Designing a Minibinder Against DNA-Deoxyinosine Glycosylase: Worked Problems

The target is DNA-deoxyinosine glycosylase from a Tissierellia bacterium, possibly one domain of it. Nothing here was measured in a laboratory: the structures are computed, and each effect is called from how good a model predicts the interface to be.

Target sequence: MTDHEKLDHGFGPFIPEHPKYLFLGTFPSVKSREQQFYYGHPQNIFWRLLADIFQDDRPESLAQKKAFLAKHGVAVYDVIESCEIIGSSDSSIRNIVPTDIESLVQAHGIERIIVNGRLAEKIFHQYHPKLKAYYVPSSSPANAAMTYDTKLKQWTKAVLGEDHD

The binder is a 75-residue minibinder whose first and third helices face the target.

Starting design: QLSPEEAMERANELEDETERAFDASDRALEEMAEQIREFIREVSGDRGIRRELLLLLYFLESELRERRRRAARSQ

Modelled complex:
Amino acid sequence: MTDHEKLDHGFGPFIPEHPKYLFLGTFPSVKSREQQFYYGHPQNIFWRLLADIFQDDRPESLAQKKAFLAKHGVAVYDVIESCEIIGSSDSSIRNIVPTDIESLVQAHGIERIIVNGRLAEKIFHQYHPKLKAYYVPSSSPANAAMTYDTKLKQWTKAVLGEDHD
Amino acid sequence: QLSPEEAMERANELEDETERAFDASDRALEEMAEQIREFIREVSGDRGIRRELLLLLYFLESELRERRRRAARSQ
């Protein structure tokens, strides 16, 4: 038998009682796996952006982050549910299982899907071509080429619509 | 050499640079793929970061293959 390393999402979606928005990344980062929750890197601006968009205090603790998401109807997940790493000397990604976003949206009545970054957008479009999603530039800390204000304007438009300047 | 935190920050930088390269040029994507392959070799001992980079590389290479196929059909 060939060695296979299965890589699962690990902690699943966060879905508040009354979701309106679904934010999608690609797959959990190392930091997210360590913290067992989304967007945990101290320099990731996801929480700052949403706090500014919803005109609310920035959450800091895990409990505050969950309460913040629930207050604003924000669900969070990723576009990949699992994959496998196959081989030892020439490792490759195989058997990608995309997240069943269609079922999630229908089950919870999600009104608006936001894909966080170009990679998430590409994967979303590949597996869910019949669903509408709004692209936003990544909340990742390394995007020095785009100012915070420019990113905030694009995020605000995606989340609230064009009439919310 | 690199601390786990420094390796994670570099991985995040590679992901972000790849994000921009999708909108720039095929050459930019090719350069990102090579940088990611190089870094995967450097962090072979950190399985979490390596897995993250392998996934990024997989989709980047898939996009490059798709673009090359489209270019070949145009000729």
């Amino acid at each position: 038998m060939t060695d296979h390393e299965k890589l699962d999402h690990g902690f699943g979606p966060f879905i508040p009682e009354h979701p309106k928005y679904l934010f999608l990344g690609t797959f959990p980062s190392v930091k997210s796996r360590e913290q067992q929750f989304y967007y945990g890197h101290p320099q990731n601006i996801f929480w700052r952006l949403l706090a500014d968009i919803f005109q609310d205090d920035r959450p800091e603790s895990l409990a505050q982050k969950k309460a913040f998401l629930a207050k604003h109807g924000v669900a969070v997940y990723d576009v990949i549910e699992s994959c496998e790493i196959i081989g030892s000397s020439d490792s490759s990604i195989r058997n990608i299982v995309p997240t069943d976003i269609e079922s999630l949206v229908q089950a919870h009545g999600i009104e608006r899907i936001i894909v966080n970054g170009r990679l998430a957008e590409k994967i979303f479009h590949q597996y869910h071509p019949k669903l509408k999603a709004y692209y936003v530039p990544s909340s990742s800390p390394a995007n020095a080429a785009m100012t915070y204000d420019t990113k905030l304007k694009q995020w605000t438009k995606a989340v609230l619509g064009e009439d919310h300047d | 050499q690199l601390s786990p935190e420094e390796a994670m920050e570099r991985a995040n930088e590679l992901e972000d640079e790849t994000e921009r390269a999708f909108d720039a040029s095929d050459r930019a994507l090719e350069e990102m793929a090579e940088q990611i392959r190089e870094f995967i070799r450097e962090v072979s001992g950190d399985r979490g970061i390596r897995r993250e980079l392998l996934l990024l590389l997989y989709f980047l290479e898939s996009e490059l293959r798709e673009r090359r196929r489209r270019a070949a059909r145009s000729q």

In the starting model, helix 3 supplies a greasy stripe. Leu54, Leu55, Tyr58 and Phe59 of the binder cover Phe27, Ile80, Ile93, Ile96, Leu119 and Ile123 of the target. Near one end of this stripe, the binder's Arg47 and Arg51 form salt bridges with the target's Glu5, and Glu52 hydrogen-bonds through its side chain to the backbone of Val30. Helix 1 lies alongside. Its Met8 rests on Val30 and Lys31, its Glu19 hydrogen-bonds to the backbone of Arg118 and Leu119, and its Asp23 pairs with the charge of Arg118. Each problem below changes the best design so far; try to predict the answer before reading the solution.

Variant 1. Problem: What happens when the binder takes F22L + L54K + L55F + E63P? Phe22 on helix 1 and Glu63 on helix 3 both lie against the target's Lys122. Leu54 meets Ile93, and Leu55 sits among Phe27, Ile80 and Ile93.

Solution: The set is predicted to be strongly deleterious, and the starting design remains the best design so far. The model no longer places the binder reliably, so the new contacts cannot be read. A likely contributor is Pro63, since proline fits poorly inside a helix, but the four replacements cannot be separated.

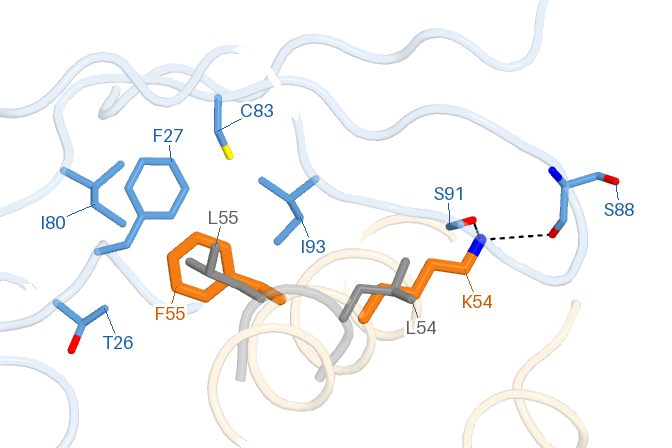
Close-up of L55F and L54K, with the old side chains gray, the new ones orange and target residues including Phe27, Ile80 and Ile93 blue. Only one of the repeated predictions is pictured each time, with dashes for its possible hydrogen bonds; the discussion ignores those that don't recur across predictions.

Variant 2. Problem: How does the same greasy site respond to L55Y alone? Leu55, on helix 3, touches the target's Phe27, Ile80 and Ile93.

Solution: Predicted affinity decreases, and the replacement is dropped. Tyr55 still reaches Phe27 and now meets Cys83, but it leaves Ile80 and Ile93. Elsewhere, Glu63 loses its contact with Lys122. The probable reason is that a larger side chain with a polar hydroxyl suits this greasy pocket less well than leucine.

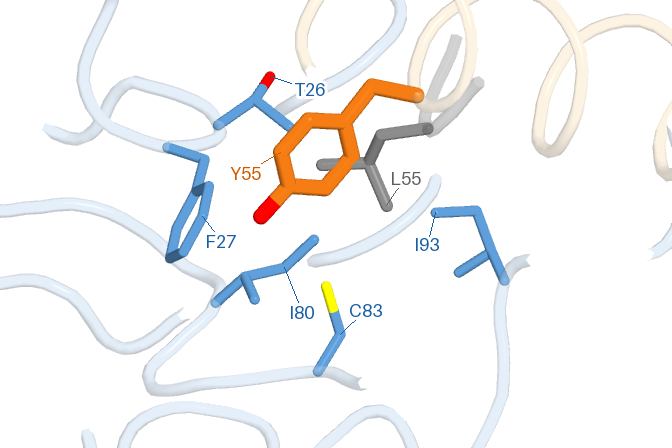
Close-up of L55Y beside the target's Phe27, Ile80, Cys83 and Ile93.

Variant 3. Problem: What does I49V do, trimming one carbon from a side chain near the start of helix 3? Ile49 only grazes the target's Val30.

Solution: The replacement is predicted to be beneficial, and I49V is carried forward in the new best design so far. Val49 grazes Val30 much as isoleucine did. Away from the site, the binder's Glu9 gains a hydrogen bond to the target's His41. The contacts at position 49 itself do not explain the gain, and whether the distant bond matters is unclear.

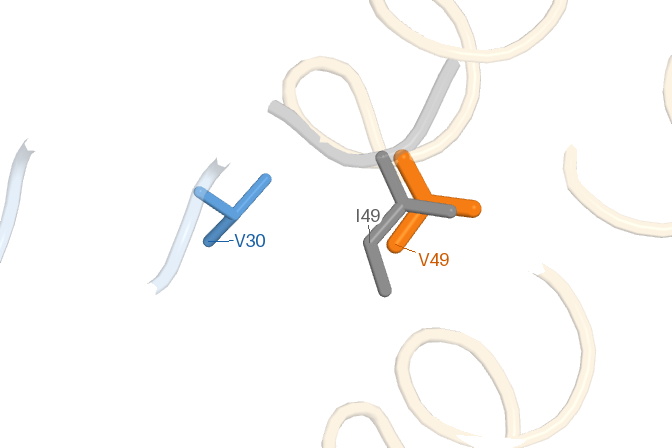
Close-up of I49V beside the target's Val30.

Variant 4. Problem: Does E17D, which keeps the negative charge but shortens the side chain, matter on helix 1? Glu17 has no steady contact with the target.

Solution: It is computed to be unfavorable, so Glu17 stays. Asp17 makes no steady contact either. The model does lose the hydrogen bond from Glu9 to His41 and the contact between the binder's Arg51 and the target's Glu5. Nothing at position 17 explains why these distant changes occur, so the cause stays open.

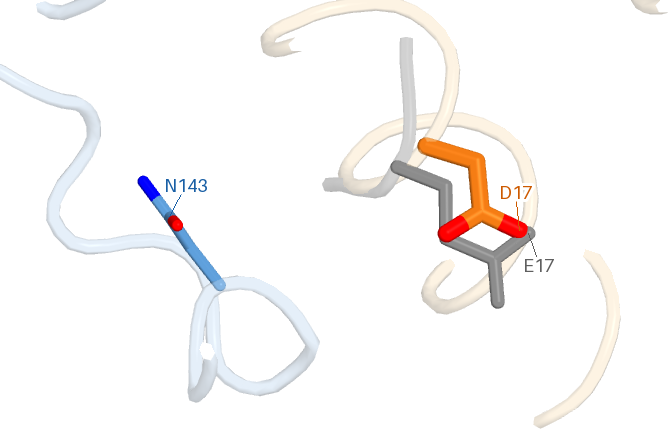
Close-up of E17D, with the target's Asn143 nearby.

Variant 5. Problem: What is the effect of R51L, which swaps a charge for a greasy side chain on helix 3? Arg51 forms a salt bridge with the target's Glu5 and also lies along Leu7 and Ile85.

Solution: The replacement is predicted to be neutral, and the best design so far keeps Arg51. Leu51 gives up Glu5 but holds on to Leu7 and Ile85. Presumably leucine's match with these two greasy neighbors makes up for the lost charge pair.

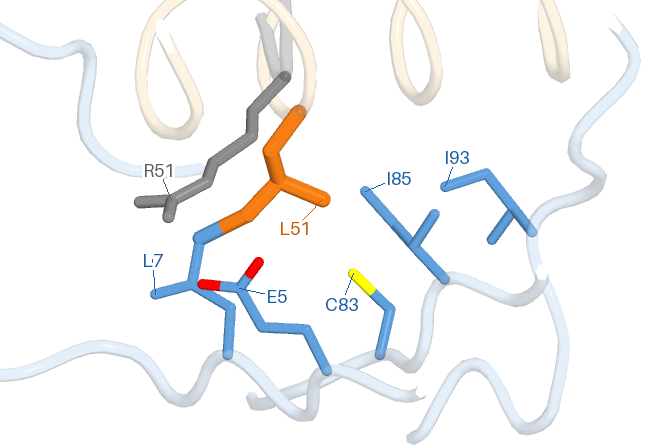
Close-up of R51L beside the target's Glu5, Leu7 and Ile85.

Variant 6. Problem: How does the design fare with D16M + R20W + L56W + F59L? On helix 1, Asp16 hydrogen-bonds to the target's Ser140 and touches Pro141, while Arg20 rests on Ala145. On helix 3, Leu56 just grazes Leu119, and Phe59 covers Ile80, Ile96, Leu119 and Ile123.

Solution: Together they are predicted to be harmful, and none is kept. Met16 meets His41 and Pro141 but loses the bond to Ser140. Trp20 lies on Ala142 and Ala145, Trp56 on Thr26 and Leu119, and Leu59 no longer reaches Ile96. Glu19 also loses its hydrogen bond to the backbone of Arg118. New contacts form, yet they evidently do not compensate; which replacement does the damage cannot be told.

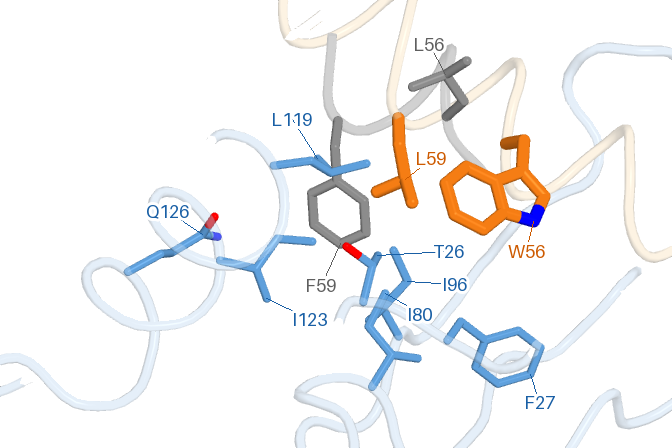
Close-up of F59L and L56W beside target residues including Thr26, Ile96, Leu119 and Ile123.

Variant 7. Problem: What does R51N do at the position facing Glu5? In the best design so far, Arg51 bridges to that acid and touches Leu7 and Ile85.

Solution: Predicted affinity increases, and R51N joins I49V in the new best design so far. Asn51 hydrogen-bonds to Glu5 and still rests on Leu7 and Ile85. In addition, the binder's Glu66 forms a salt bridge with the target's Lys122. A fair inference is that a small polar side chain can serve both the acid and the greasy residues beside it.

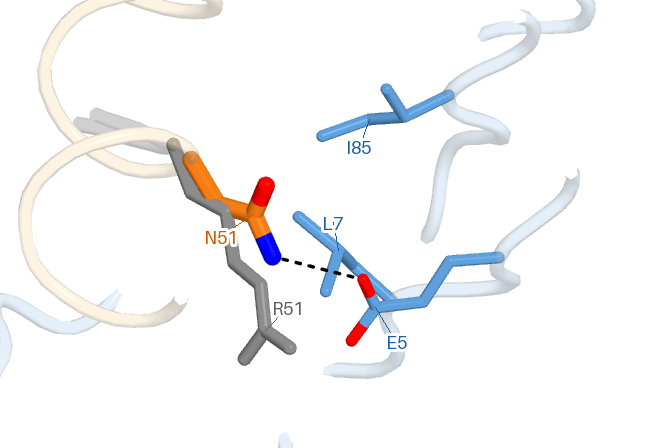
Close-up of R51N beside the target's Glu5, Leu7 and Ile85.

Variant 8. Problem: What follows from E9D + R20K + R47E + F59Y? Glu9 hydrogen-bonds to the target's His41, Arg20 touches Ala144, Arg47 forms a salt bridge with Glu5, and Phe59 covers Ile80, Ile96, Leu119 and Ile123.

Solution: The combination is computed to be unfavorable and is set aside. Asp9 hardly reaches His41, and Lys20 has no steady contact. Tyr59 gains a hydrogen bond to Tyr127 but leaves Leu119. Glu47 now places a negative charge near the negative Glu5, and that repulsion is a plausible contributor, though the variant does not isolate it.

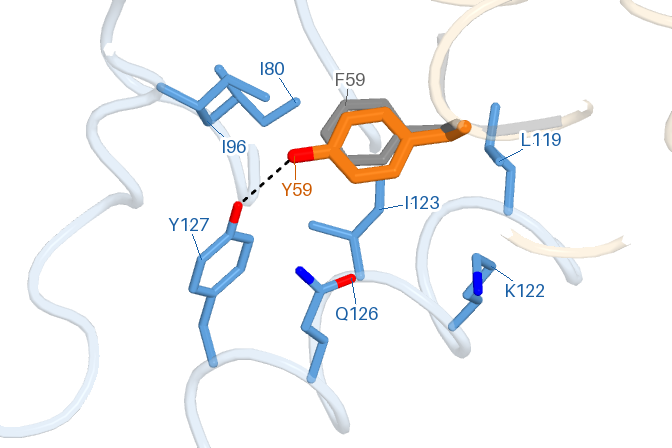
Close-up of F59Y beside target residues including Ile96, Leu119, Ile123 and Tyr127.

Variant 9. Problem: Do E9L + R47K + E52Q + L55I shift the prediction? Glu9 bonds to the target's His41, Arg47 pairs with Glu5, Glu52 touches Ser29 and hydrogen-bonds through its side chain to the backbone of Val30, and Leu55 meets Phe27 and Ile93.

Solution: As a set they are predicted to be neutral, so the best design so far is unchanged. Leu9 only skims His41. Lys47 keeps the salt bridge to Glu5, and Gln52 keeps both of its predecessor's contacts. Ile55 trades Ile93 for Cys83. The likely reading is that most of these replacements preserve the character of the old side chain, though opposing effects could also cancel.

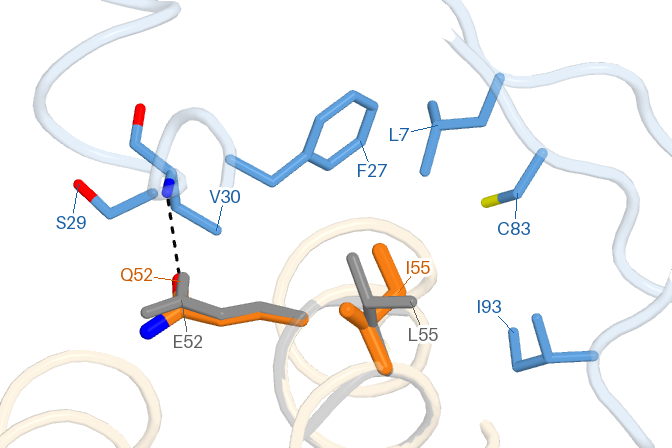
Close-up of L55I and E52Q beside target residues including Phe27, Ser29, Val30 and Cys83.

Variant 10. Problem: What happens with M8V + D16G + G48P + E52Q? Met8 rests on the target's Val30 and Lys31, and Asp16 on Ser140, Pro141 and Ala142. Gly48 only brushes Val30, while Glu52 touches Ser29 and hydrogen-bonds to the backbone of Val30.

Solution: The group is predicted to be beneficial, and all four replacements enter the new best design so far. Val8 and Gln52 keep the old contacts, Pro48 still brushes Val30, and Gly16 retreats to a light touch on its three neighbors. Asn12 loses a hydrogen bond to His41. The contacts do not show where the gain arises, and no single replacement can be credited.

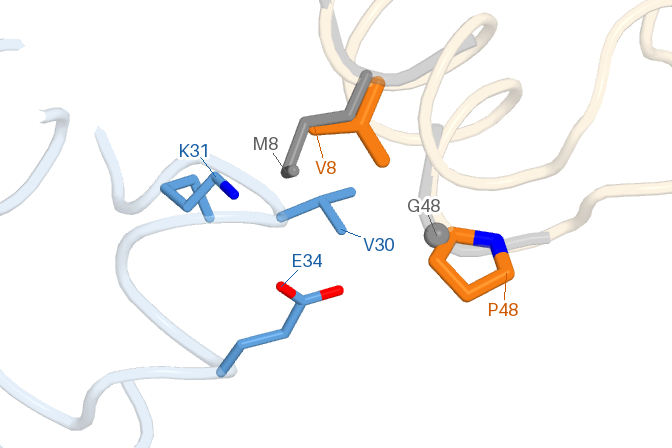
Close-up of M8V and G48P beside the target's Val30, Lys31 and Glu34.

Variant 11. Problem: Can position 16 on helix 1 take a large ring, through G16F? Gly16 lies close to the target's Ser140, Pro141 and Ala142 with only slight contact.

Solution: The replacement is predicted to be deleterious, and glycine stays. Phe16 presses on Ala142 and Asn143. Nearby, Arg20 loses Asn143 and Glu19 loses Ser138, though Glu19 gains Leu119; Val8 lets go of Lys31. The ring is probably too bulky for a place where helix and target already run close.

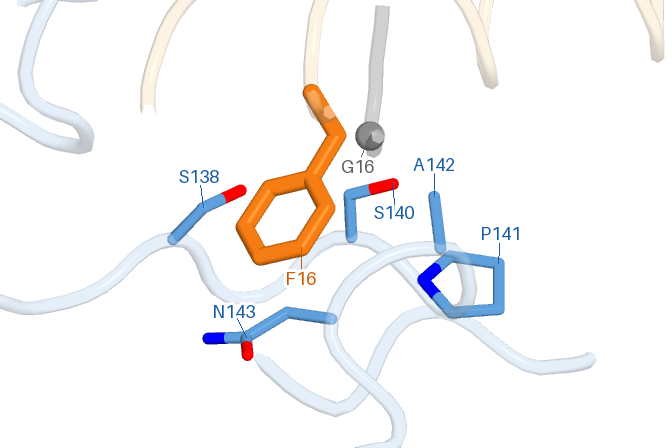
Close-up of G16F beside target residues including Ser140, Pro141, Ala142 and Asn143.

Variant 12. Problem: What about G16A, which adds a single methyl group at that position? Gly16 again starts with only light contact to Ser140, Pro141 and Ala142.

Solution: This one is predicted to be harmless but no improvement, so Gly16 is retained. Ala16 settles against Pro141. The simplest inference is that a methyl group is small enough to fit here.

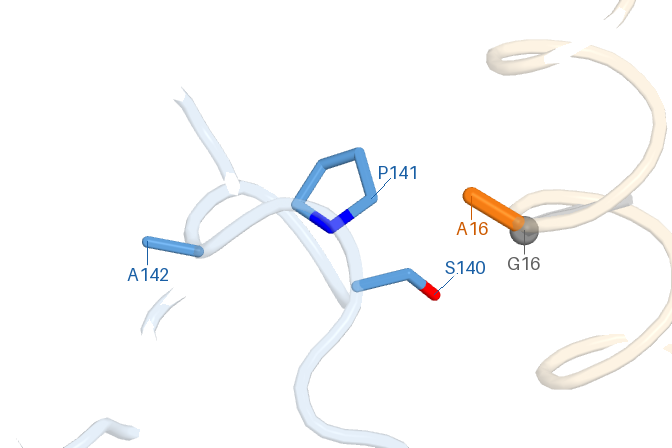
Close-up of G16A beside the target's Ser140, Pro141 and Ala142.

Variant 13. Problem: How does the interface respond to V8L + E19S + N51F + L54M? Val8 sits on the target's Val30 and Lys31. Glu19 touches Gly117, Arg118 and Ser138 and hydrogen-bonds to the backbone of Arg118 and Leu119. Asn51 bonds to Glu5 beside Leu7 and Ile85, and Leu54 meets Ile93.

Solution: Predicted affinity decreases sharply, and the set is rejected. Phe51 and Met54 gain greasy contacts, Phe51 with Phe27, Cys83 and Ile93, and Met54 with Ile85. But Ser19 keeps only Arg118, Leu8 only Val30, and the bond to Glu5 is gone. Losing Glu19's hydrogen bonds is a plausible part of the cause, but the four replacements are not separated.

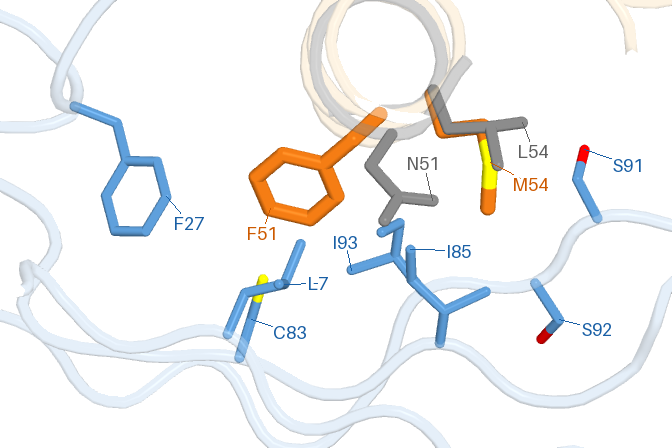
Close-up of N51F and L54M beside target residues including Leu7, Phe27, Ile85 and Ile93.

Variant 14. Problem: What does the salt bridge between the binder's Arg47 and the target's Glu5 contribute, judged by R47A?

Solution: The replacement is predicted to be neutral, and the best design so far keeps Arg47. Ala47 has no steady contact, and Arg20 also loses its touch on Asn143. It seems this charge pair adds little to the prediction, perhaps because Asn51 still bonds to the same acid.

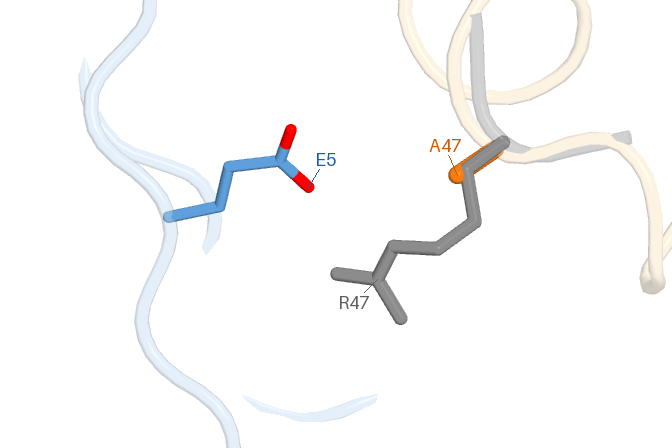
Close-up of R47A beside the target's Glu5.

Variant 15. Problem: What does L55Q do, placing a polar amide where Leu55 touches the target's Phe27, Ile80 and Ile93?

Solution: It is predicted to be highly harmful, and leucine stays. Gln55 retains only Phe27, and on helix 1 Asp23 loses its close contact with Arg118. The likely reason is polarity: an amide buried among greasy side chains gives up favorable contact with water and gets little back.

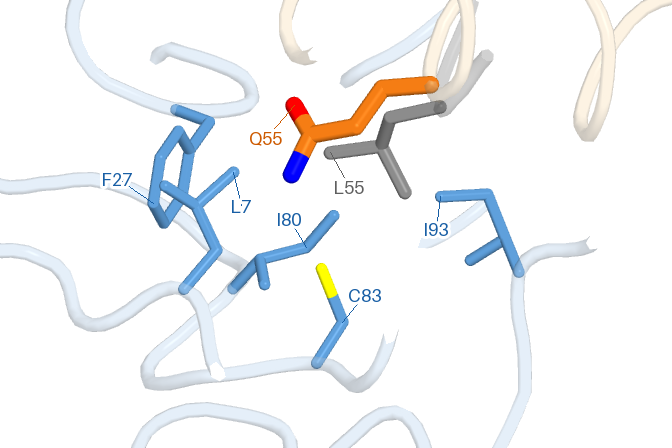
Close-up of L55Q beside target residues including Phe27, Ile80, Cys83 and Ile93.

Variant 16. Problem: What results from N12F + F22M + Q52E + F59V? Asn12 grazes the target's Ser29, Lys31 and His41, and Phe22 lies on Arg118 and Leu119. Gln52 touches Ser29 and bonds to the backbone of Val30, and Phe59 covers Ile80, Ile96, Leu119 and Ile123.

Solution: Taken together, they are predicted to be neutral, and none is adopted. Phe12 now meets His41, Gln43 and Pro141. Met22 and Glu52 keep their predecessors' contacts. Val59 loses Ile80 and Ile96 but touches Lys122. Gains at Phe12 may offset losses at Val59, though the set cannot show it.

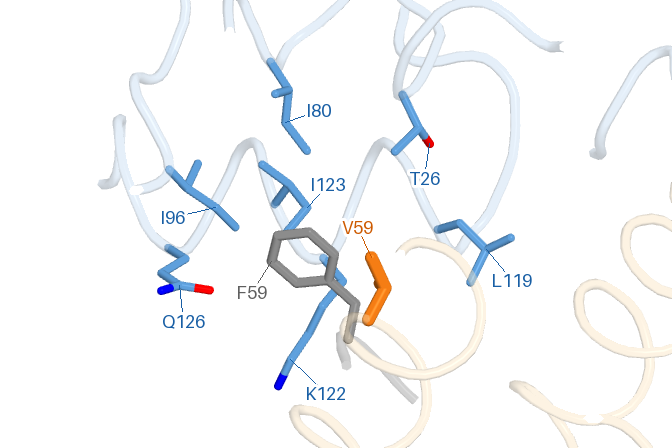
Close-up of F59V beside target residues including Ile80, Ile96, Leu119 and Ile123.

Variant 17. Problem: What does L55I do on its own, keeping the size and greasiness of the side chain but changing its shape? Leu55 touches the target's Phe27, Ile80 and Ile93.

Solution: The change is predicted to be neutral, and Leu55 remains. Ile55 touches Phe27 and Cys83 in place of the old trio, while Arg47 gains a salt bridge with the target's Asp3. Apparently the site accepts either greasy side chain of this size.

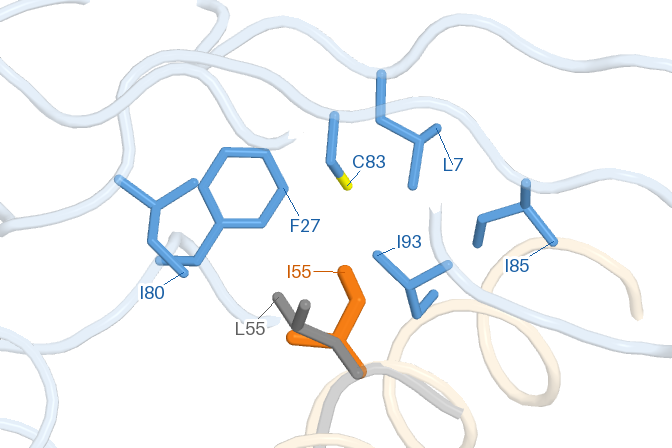
Close-up of L55I beside target residues including Phe27, Ile80, Cys83 and Ile93.

The overall best is therefore the design reached with variant 10. It differs from the start by M8V, D16G, G48P, I49V, R51N and E52Q, and its predicted improvement over the start is large.

Final design: QLSPEEAVERANELEGETERAFDASDRALEEMAEQIREFIREVSGDRPVRNQLLLLLYFLESELRERRRRAARSQ

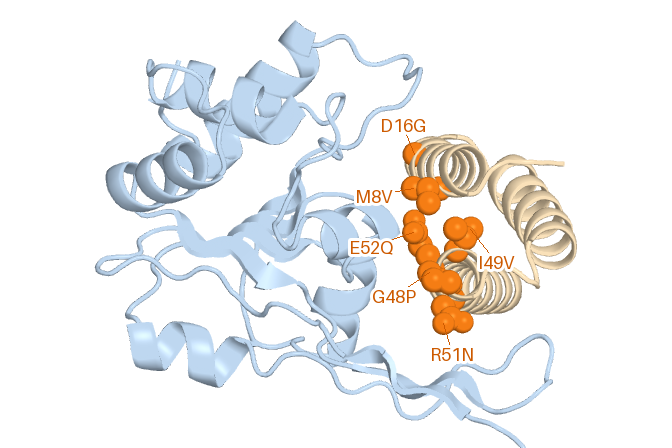
The whole final complex, with the target pale blue, the binder pale orange and the side chains that differ from the start shown as orange spheres.

What this target wants from a binder, as far as the predictions favor anything, is a greasy stripe framed by well-placed polar groups. At the center, position 55 needs a medium-sized greasy side chain: leucine and isoleucine serve equally, tyrosine is worse and glutamine far worse. Leu54, Tyr58 and Phe59 extend the stripe over Ile93, Ile96 and Ile123. Lysine or methionine at 54 appears only in badly failing sets, and valine at 59 is tolerated only in company, so those lessons are tentative.

Facing Glu5, the predictions favor asparagine at 51 over arginine or leucine. At 47 a positive charge is optional, since alanine does as well; a negative one is best avoided, though it was tried only within a harmful set. At 52, glutamine and glutamate both hold the backbone of Val30.

On helix 1, position 16 should stay small: glycine or alanine, not phenylalanine. Glu19 and Asp23 are worth keeping for their bonds around Arg118, although Asp23 was never varied and Glu19 only in company. Acids at 63 and 66 suit the positive Lys122. Finally, Glu17 is best left alone, even though its contacts do not say why.